# Side-chain replacements in a nanobody designed against HlyU

The target was the transcriptional activator HlyU from a Candidatus Competibacteraceae bacterium.

Target sequence: MAIGSLFKKFLGAGASTPPAAETVDYNGYQIQPQPKQQGGQFVTAGIIRKTIGEQLKEQTFIRADTHTSFDDACAHSVRKAQQIIDEQGDRLFEH

Starting nanobody, numbered sequentially along the chain: EVQLVESGGGLVQAGGSLRLSCVASGIDISSDLMAWYRQPPGNERDWVATILGDIKDYADSVKGRFTVSRDNAKNTLYLQMNSLEPEDTATYYCWDNLSKIWGQGTLVTVSS

Predicted starting complex, target first:
């Protein structure tokens, strides 16, 4: 309990990179939610990745939906990414 | 008073182009999340494009044809619409997330 709290304080210091939002696997794609902060809210956004052949493909997305909770924004970002994948498949990387 | 005023709508033939403007007053929009929406006749308002700083994204139906941009010196949001199709007919609205203000809209009619 106390050791975990102290460790998290150290990781939050200065120029250190904060932990990235957890990646979600979906139908062979990797979704990384990355909500953007706007005022007191978080905007639905993220990155979709897939290795095709020997190349890692990436596509960012951002929507206009906002949420007061970072966790809600992450969940919603995953759901939007899944919709993009369902509609476009690998074609999503060609834009 | 915060206001968003759209302009640039009109009647255009399919394949044509229009540029919509959204002039903001009472608020500096240069770092705001802003969006364009459209409401086709008899339908709900649909998302078209989002801009936040230099990050831009578009509905699949308009990708490659529409471009959102911003001129910070003029406090104005733009939507460049190329290769217009009859299904692009709608009232177009700009939205500013921080102020929660919609513009009053500008009508775009695309004839076949």
């Amino acid at each position: 309990m106390a050791i975990g709290s102290l460790f998290k304080k150290f990781l939050g210091a200065g120029a250190s990179t904060p932990p990235a939002a957890e990646t979600v696997d979906y139908n062979g794609y990797q979704i990384q939610p990355q909500p953007k902060q706007q005022g007191g809210q978080f905007v639905t956004a993220g990155i979709i990745r897939k290795t095709i052949g020997e190349q890692l493909k990436e596509q960012t997305f951002i929507r206009a939906d906002t949420h007061t909770s970072f966790d809600d924004a992450c969940a919603h970002s995953v759901r939007k990414a899944q919709q993009i994948i369902d509609e476009q498949g690998d074609r999503l990387f060609e834009h | 008073e915060v206001q968003l005023v759209e302009s640039g709508g009109g009647l255009v033939q399919a394949g044509g182009s229009l540029r919509l403007s959204c002039v903001a007053s009472g608020i500096d929009i240069s770092s705001d999340l802003m969006a364009w929406y459209r409401q086709p006749p008899g339908n709900e308002r649909d998302w078209v494009a989002t801009i936040l700083g230099d990050i831009k994204d578009y509905a699949d139906s308009v990708k490659g044809r529409f471009t959102v941009s911003r001129d910070n010196a003029k406090n104005t949001l733009y939507l460049q619409m190329n290769s217009l199709e009859p299904e692009d007919t709608a009232t177009y609205y700009c939205w500013d997330n921080l102020s929660k203000i919609w513009g009053q809209g500008t009508l775009v009619t695309v004839s076949s």

Every structure and binding outcome below was computed, and none was measured.

## Step 1. T to L at position 50

Binder T50, in CDR2, lay against target I62 and R63. The bottom line on this replacement was poorer predicted binding, and the starting design remained the running best. The variant could not be placed reliably on the target. Leucine is longer than threonine and lacks its hydroxyl, so it may have fitted this spot less well.

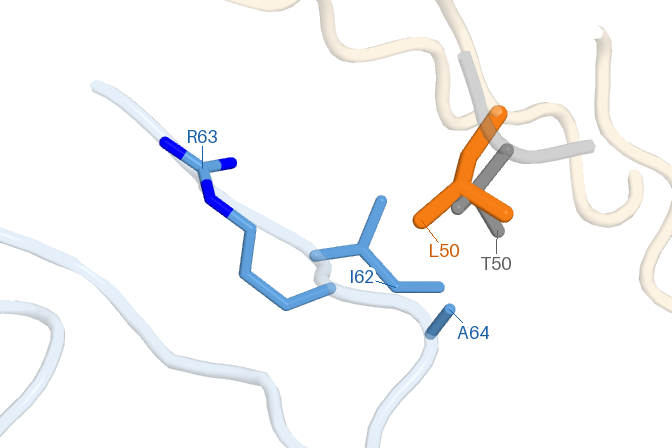
T to L at position 50 near target I62, R63 and A64, with the old side chain gray, the new one orange and target residues blue. Here and below, any dashes link polar atoms that lie close in one sampled model; the description keeps to bonds found in a majority of the models.

## Step 2. K to I at position 56

Binder K56, in CDR2, only grazed target I62. The predicted affinity with isoleucine trailed that of the running best, and lysine was kept. The variant's binding position was uncertain. So slight a contact did not explain the loss, although a β-branched side chain might have disturbed the local backbone.

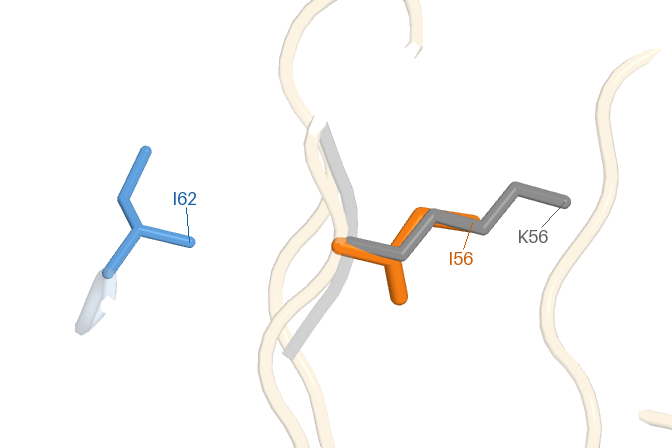
K to I at position 56, overlaid on the earlier pose, with target I62.

## Step 3. K to T at position 56

The same lysine, at the edge of target I62, was replaced with a small polar residue. Predicted binding went down sharply, and K56 again stayed. No dependable binding mode emerged. Threonine and isoleucine are both uncharged and β-branched, so the position may have needed lysine's charge or flexibility.

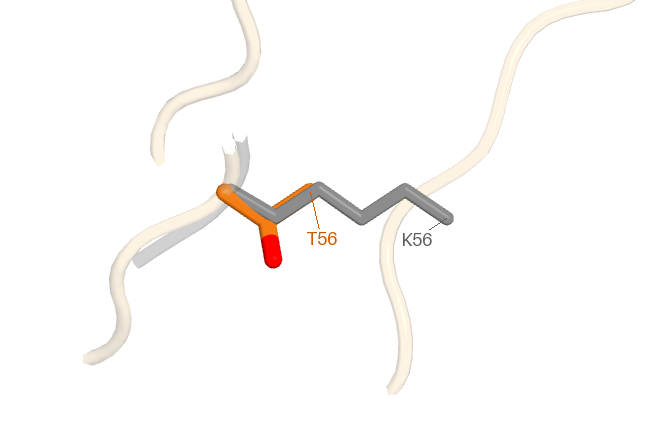
K to T at position 56, overlaid on the earlier pose, with no target residue close enough to draw.

## Step 4. M to I at position 34

Binder M34, in CDR1, had no consistent contact with the target. After the replacement, the binder was predicted to bind far more loosely, and methionine was retained. The model did not settle on a complex, and the contacts offered no explanation. This position usually faces the nanobody core, so any effect was probably indirect.

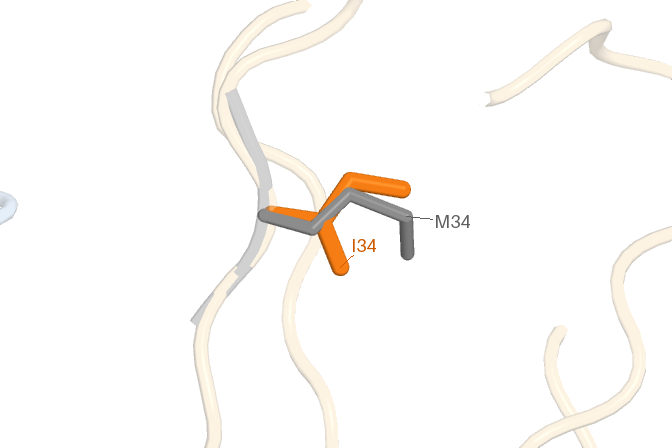
M to I at position 34, overlaid on the earlier pose, with no target residue in range.

## Step 5. A to L at position 35

Binder A35, in CDR1, brushed target A64. Compared with the running best, the leucine variant was predicted to bind worse and was dropped. Its placement on the target was unreliable. A gap suited to a methyl group may have had no room for leucine.

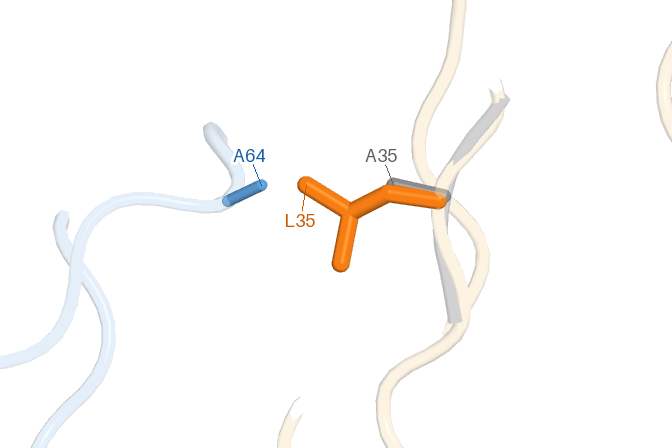
A to L at position 35, overlaid on the earlier pose, with target A64.

## Step 6. D to N at position 32

Binder D32, in CDR1, made marginal contact with target Q38. Asparagine appeared favorable to predicted binding, and the variant became the running best. N32 touched Q38 just as lightly. The replacement removed a negative charge with little change in shape, but no new contact accounted for the gain.

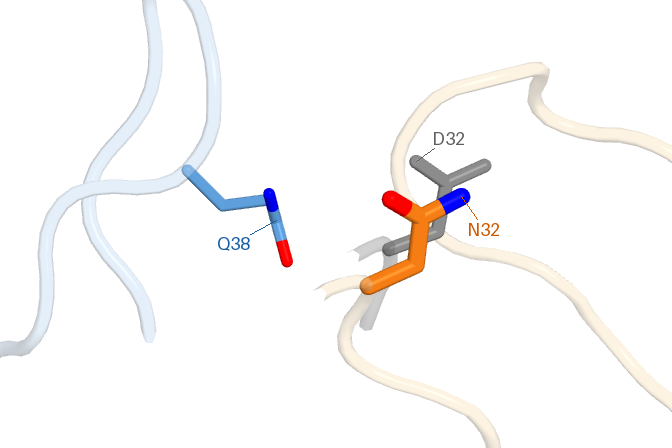
D to N at position 32, beside target Q38.

## Step 7. K to A at position 100

Binder K100, in CDR3, formed hydrogen bonds with target Q41 and T66. The net result of alanine was much poorer predicted binding, so lysine stayed. The variant had no well-defined position on the target. A methyl group can neither reach these polar residues nor donate hydrogen bonds, which probably cost CDR3 an anchor.

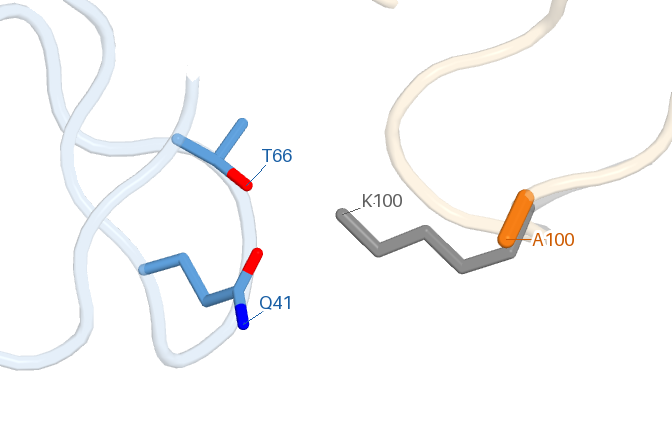
K to A at position 100, overlaid on the earlier pose, with target Q41 and T66.

## Step 8. N to S at position 97 and L to I at position 98

In CDR3, binder N97 lightly touched target Q38, V43, A64 and T66, while binder L98 skimmed target Q38 and G39. The predicted affinity conferred by the pair exceeded that of the running best, and both were carried forward. S97 formed a hydrogen bond with Q38, and I98 rested against the same residue. Firmer contact with this glutamine may have helped, but neither replacement could be credited alone.

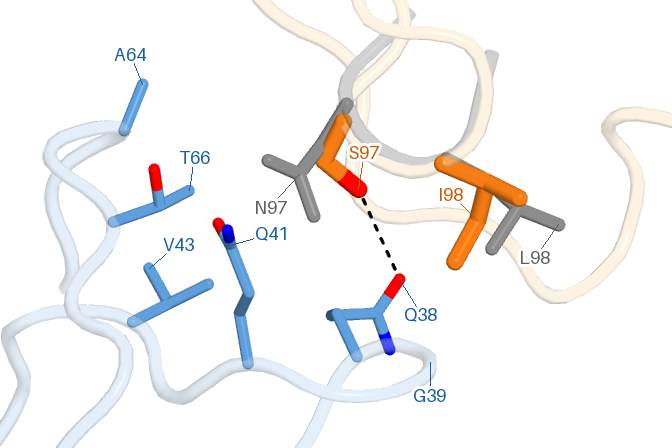
N to S at position 97 and L to I at position 98, with target Q38, G39, Q41, V43, A64 and T66.

## Step 9. M to I at position 34

This replacement was repeated in the design now carrying N32, S97 and I98, where binder M34 still made no lasting target contact. Predicted binding stayed about level, and the running best was unchanged. I34 also stayed clear of the target, while binder D57 lost its packing against target F61. The contrast with step 4 suggested that tolerance of isoleucine depended on the rest of the binder.

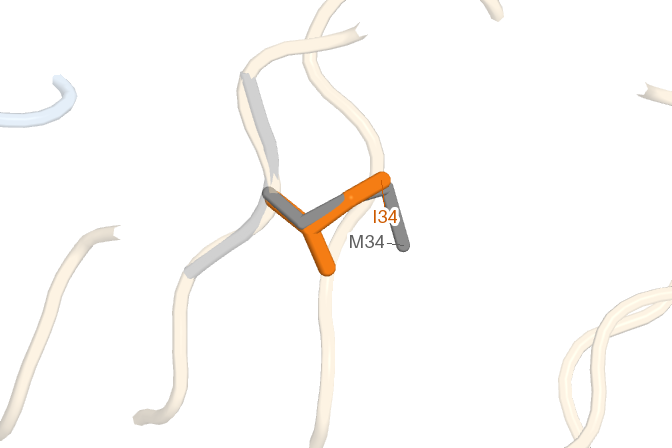
M to I at position 34, with no target residue near enough to show.

## Step 10. T to L at position 50

Binder T50 still sat against target I62 and R63. With leucine, the binder was expected to bind more loosely, and threonine was kept. L50 held those contacts and reached target A64, but binder L33 lost its packing with target Q38 and I62, and binder Y37 parted from A64. The larger side chain apparently displaced its neighbors, consistent with step 1.

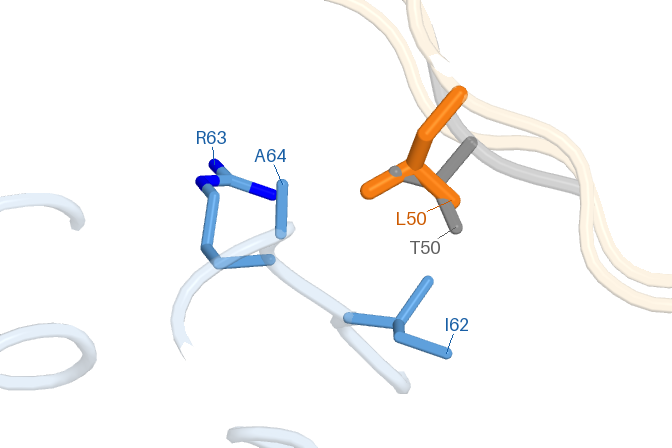
T to L at position 50, among target I62, R63 and A64.

## Step 11. D to T at position 28

Binder D28, in CDR1, did not engage the target consistently. Against the running best, the threonine variant was roughly equivalent in predicted binding and was not adopted. T28 likewise made no regular contact. The position presumably lay too far from the interface for its charge to matter.

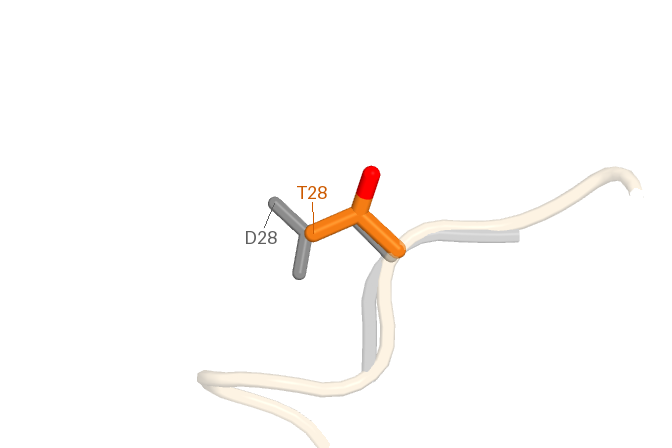
D to T at position 28, with no target residue close enough to draw.

## Step 12. S to Y at position 97

Binder S97 was hydrogen-bonded to target Q38. Tyrosine proved highly unfavorable to predicted binding, and serine remained. Y97 lay against target Q38, Q41 and T66 and formed hydrogen bonds with Q41 and T66. Elsewhere, binder L33 lost contact with target I62, binder K63 with target H95, and binder W95 with target A64. The ring probably gained its local contacts by pushing the wider interface out of position.

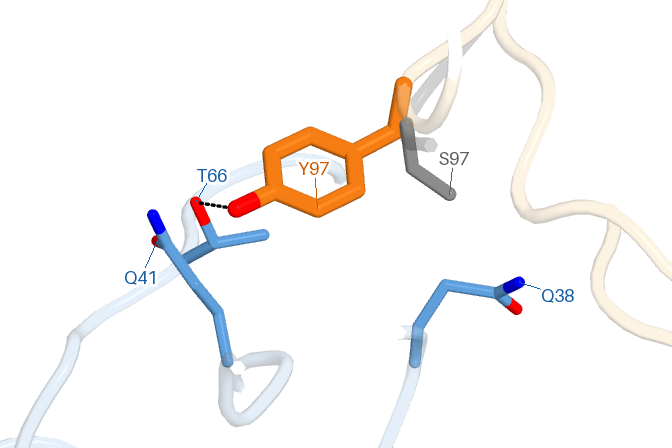
S to Y at position 97, with target Q38, Q41 and T66.

## Step 13. W to L at position 95

Binder W95, at the base of CDR3, leaned against target A64. The outcome was improved predicted binding, and the leucine variant became the running best. L95 had no persistent target contact. However, binder S97 now formed a hydrogen bond with the backbone of target A64, and the backbone of binder I98 formed one with target Q41.

Binder L33 gave up its backbone hydrogen bond to target Q38 and its packing with Q38 and I62. Removing the bulky indole may have let CDR3 settle into a better position, outweighing those losses.

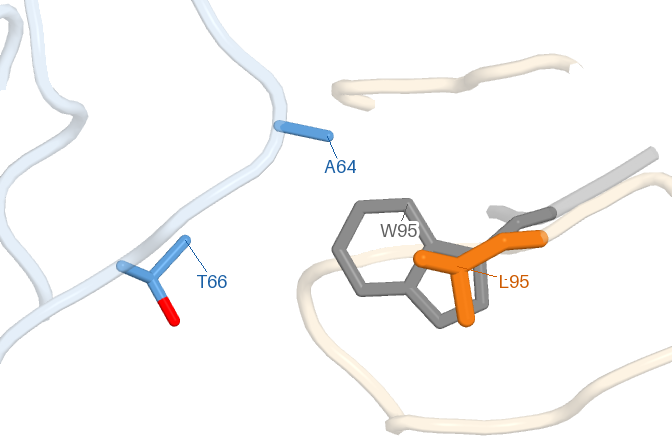
W to L at position 95, near target A64 and T66.

## Step 14. S to N at position 97

Binder S97 now bonded to the backbone of target A64. The predicted affinity with asparagine roughly equaled that of the running best, which kept serine. N97 preserved the bond and added packing against A64, and binder L33 recovered the contacts lost in step 13. In exchange, binder Y37 left A64 and binder I98 lost its backbone bond to target Q41. Either small polar residue seemed adequate here.

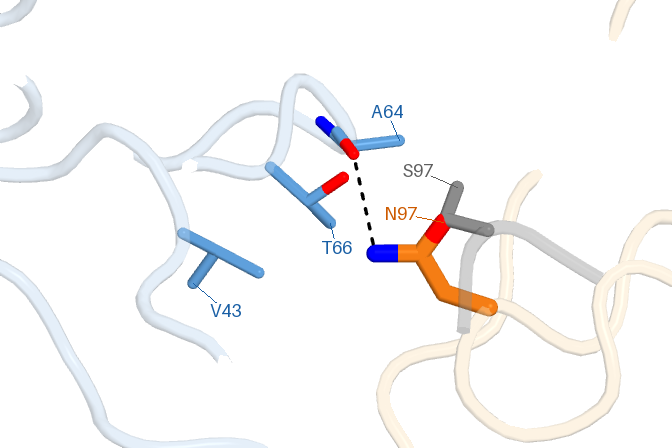
S to N at position 97, with target V43, A64 and T66.

## Step 15. L to A at position 33 and D to I at position 57

Binder L33, in CDR1, nestled against target V43 and A64. Binder D57, in CDR2, lay against target I62, hydrogen-bonded to its backbone and formed a salt bridge with target R63. Predicted binding fell steeply, and neither replacement was kept. No trustworthy complex was obtained. Alanine offered less hydrophobic surface and isoleucine could not reproduce aspartate's polar interactions, but their shares of the loss could not be separated.

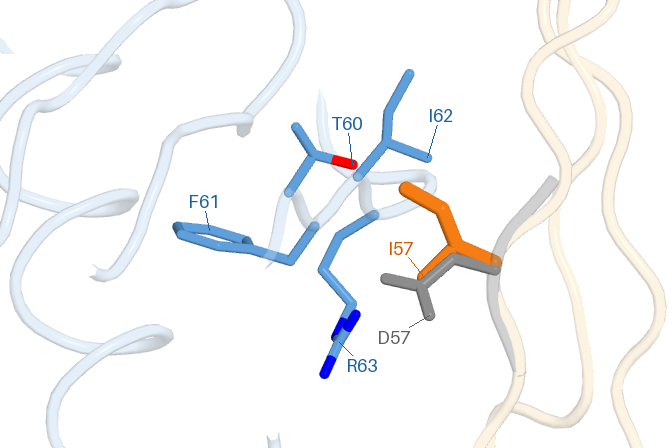
D to I at position 57, overlaid on the earlier pose, with target T60, F61, I62 and R63.

## Step 16. S to L at position 97

Binder S97, with its hydrogen bond to the backbone of target A64, was replaced by a nonpolar residue. Afterwards the binder was predicted to bind much more loosely, so serine stayed. L97 touched A64 without that bond. Binder D57 gained packing with target F61, but binder L33 lost A64 and binder I98 lost its backbone bond to target Q41. Taken with serine, asparagine and tyrosine, this suggested that the site needed both small size and polarity.

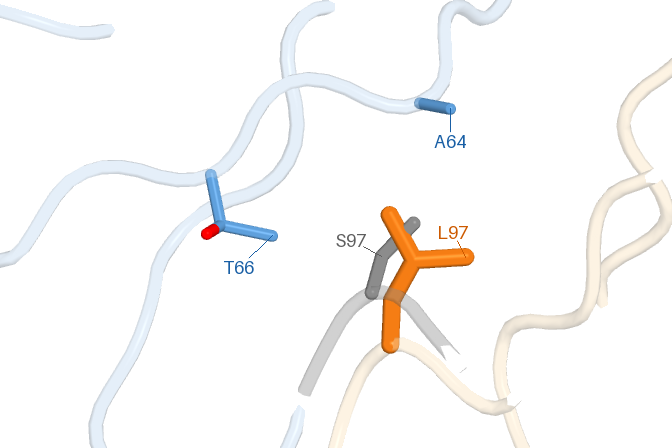
S to L at position 97, beside target A64 and T66.

## Step 17. I to Y at position 98

Binder I98 rested against target Q38, and its backbone was hydrogen-bonded to target Q41. Relative to the running best, the tyrosine variant had worse predicted binding and was set aside. Y98 retained both interactions, so the contacts did not explain the decline. A compact aliphatic side chain may simply have suited the loop better.

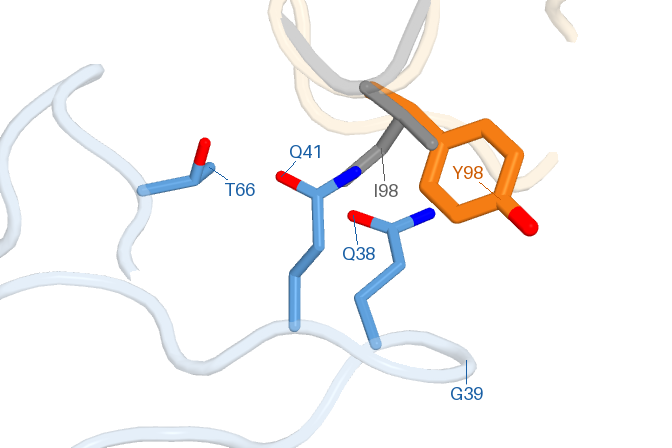
I to Y at position 98, with target Q38, G39, Q41 and T66.

## Step 18. N to D at position 32

Binder N32 had only glancing contact with target Q38. Restoring the original aspartate seemed inconsequential for predicted binding, and asparagine was retained. D32 met Q38 just as faintly. The advantage seen in step 6 may therefore have depended on the earlier CDR3 sequence.

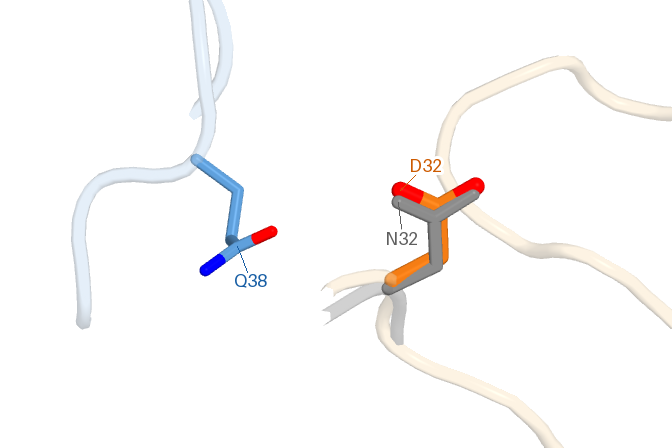
N to D at position 32, next to target Q38.

## Final design and what the target favored

The best design overall was that of step 13. It carried D to N at position 32, W to L at position 95, N to S at position 97 and L to I at position 98. Its predicted binding was far better than that of the starting design, although the modelled interface was only moderately certain.

Final sequence: EVQLVESGGGLVQAGGSLRLSCVASGIDISSNLMAWYRQPPGNERDWVATILGDIKDYADSVKGRFTVSRDNAKNTLYLQMNSLEPEDTATYYCLDSISKIWGQGTLVTVSS

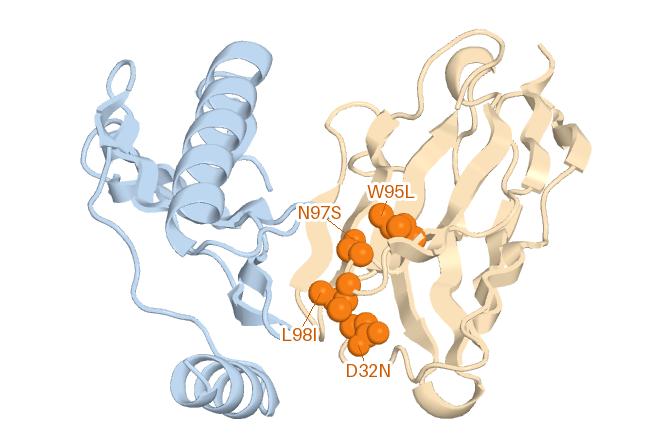
The whole final complex, with the target pale blue, the binder pale orange and side chains that differ from the start shown as orange spheres.

The modelled interface centered on target I62, R63 and A64, where a strand runs into a loop. Binder T50, L52, I55 and D57 surrounded I62, with L52 and I55 also reaching target K36. Binder W47 lay against R63, which paired with D57, while binder L33 and Y37 covered A64. On the target helix, R91 formed a salt bridge with binder D60, a position that was never varied.

Target Q38, Q41 and T66 formed a polar patch. The backbones of binder S31 and I98 bonded to Q38 and Q41, respectively, and binder K100 bonded to T66.

The predictions favored serine or asparagine at binder position 97 to meet the A64 backbone, isoleucine over tyrosine at 98, and a long hydrogen-bond donor such as lysine at 100. They also favored leucine over tryptophan at 95, small residues at 35 and 50, lysine at 56, and keeping hydrophobic L33 together with acidic D57. They disfavored added bulk near target A64 and the loss of polar anchors. Larger side chains at 50 and 97 made new local contacts, yet weakened predicted binding as contacts elsewhere were lost.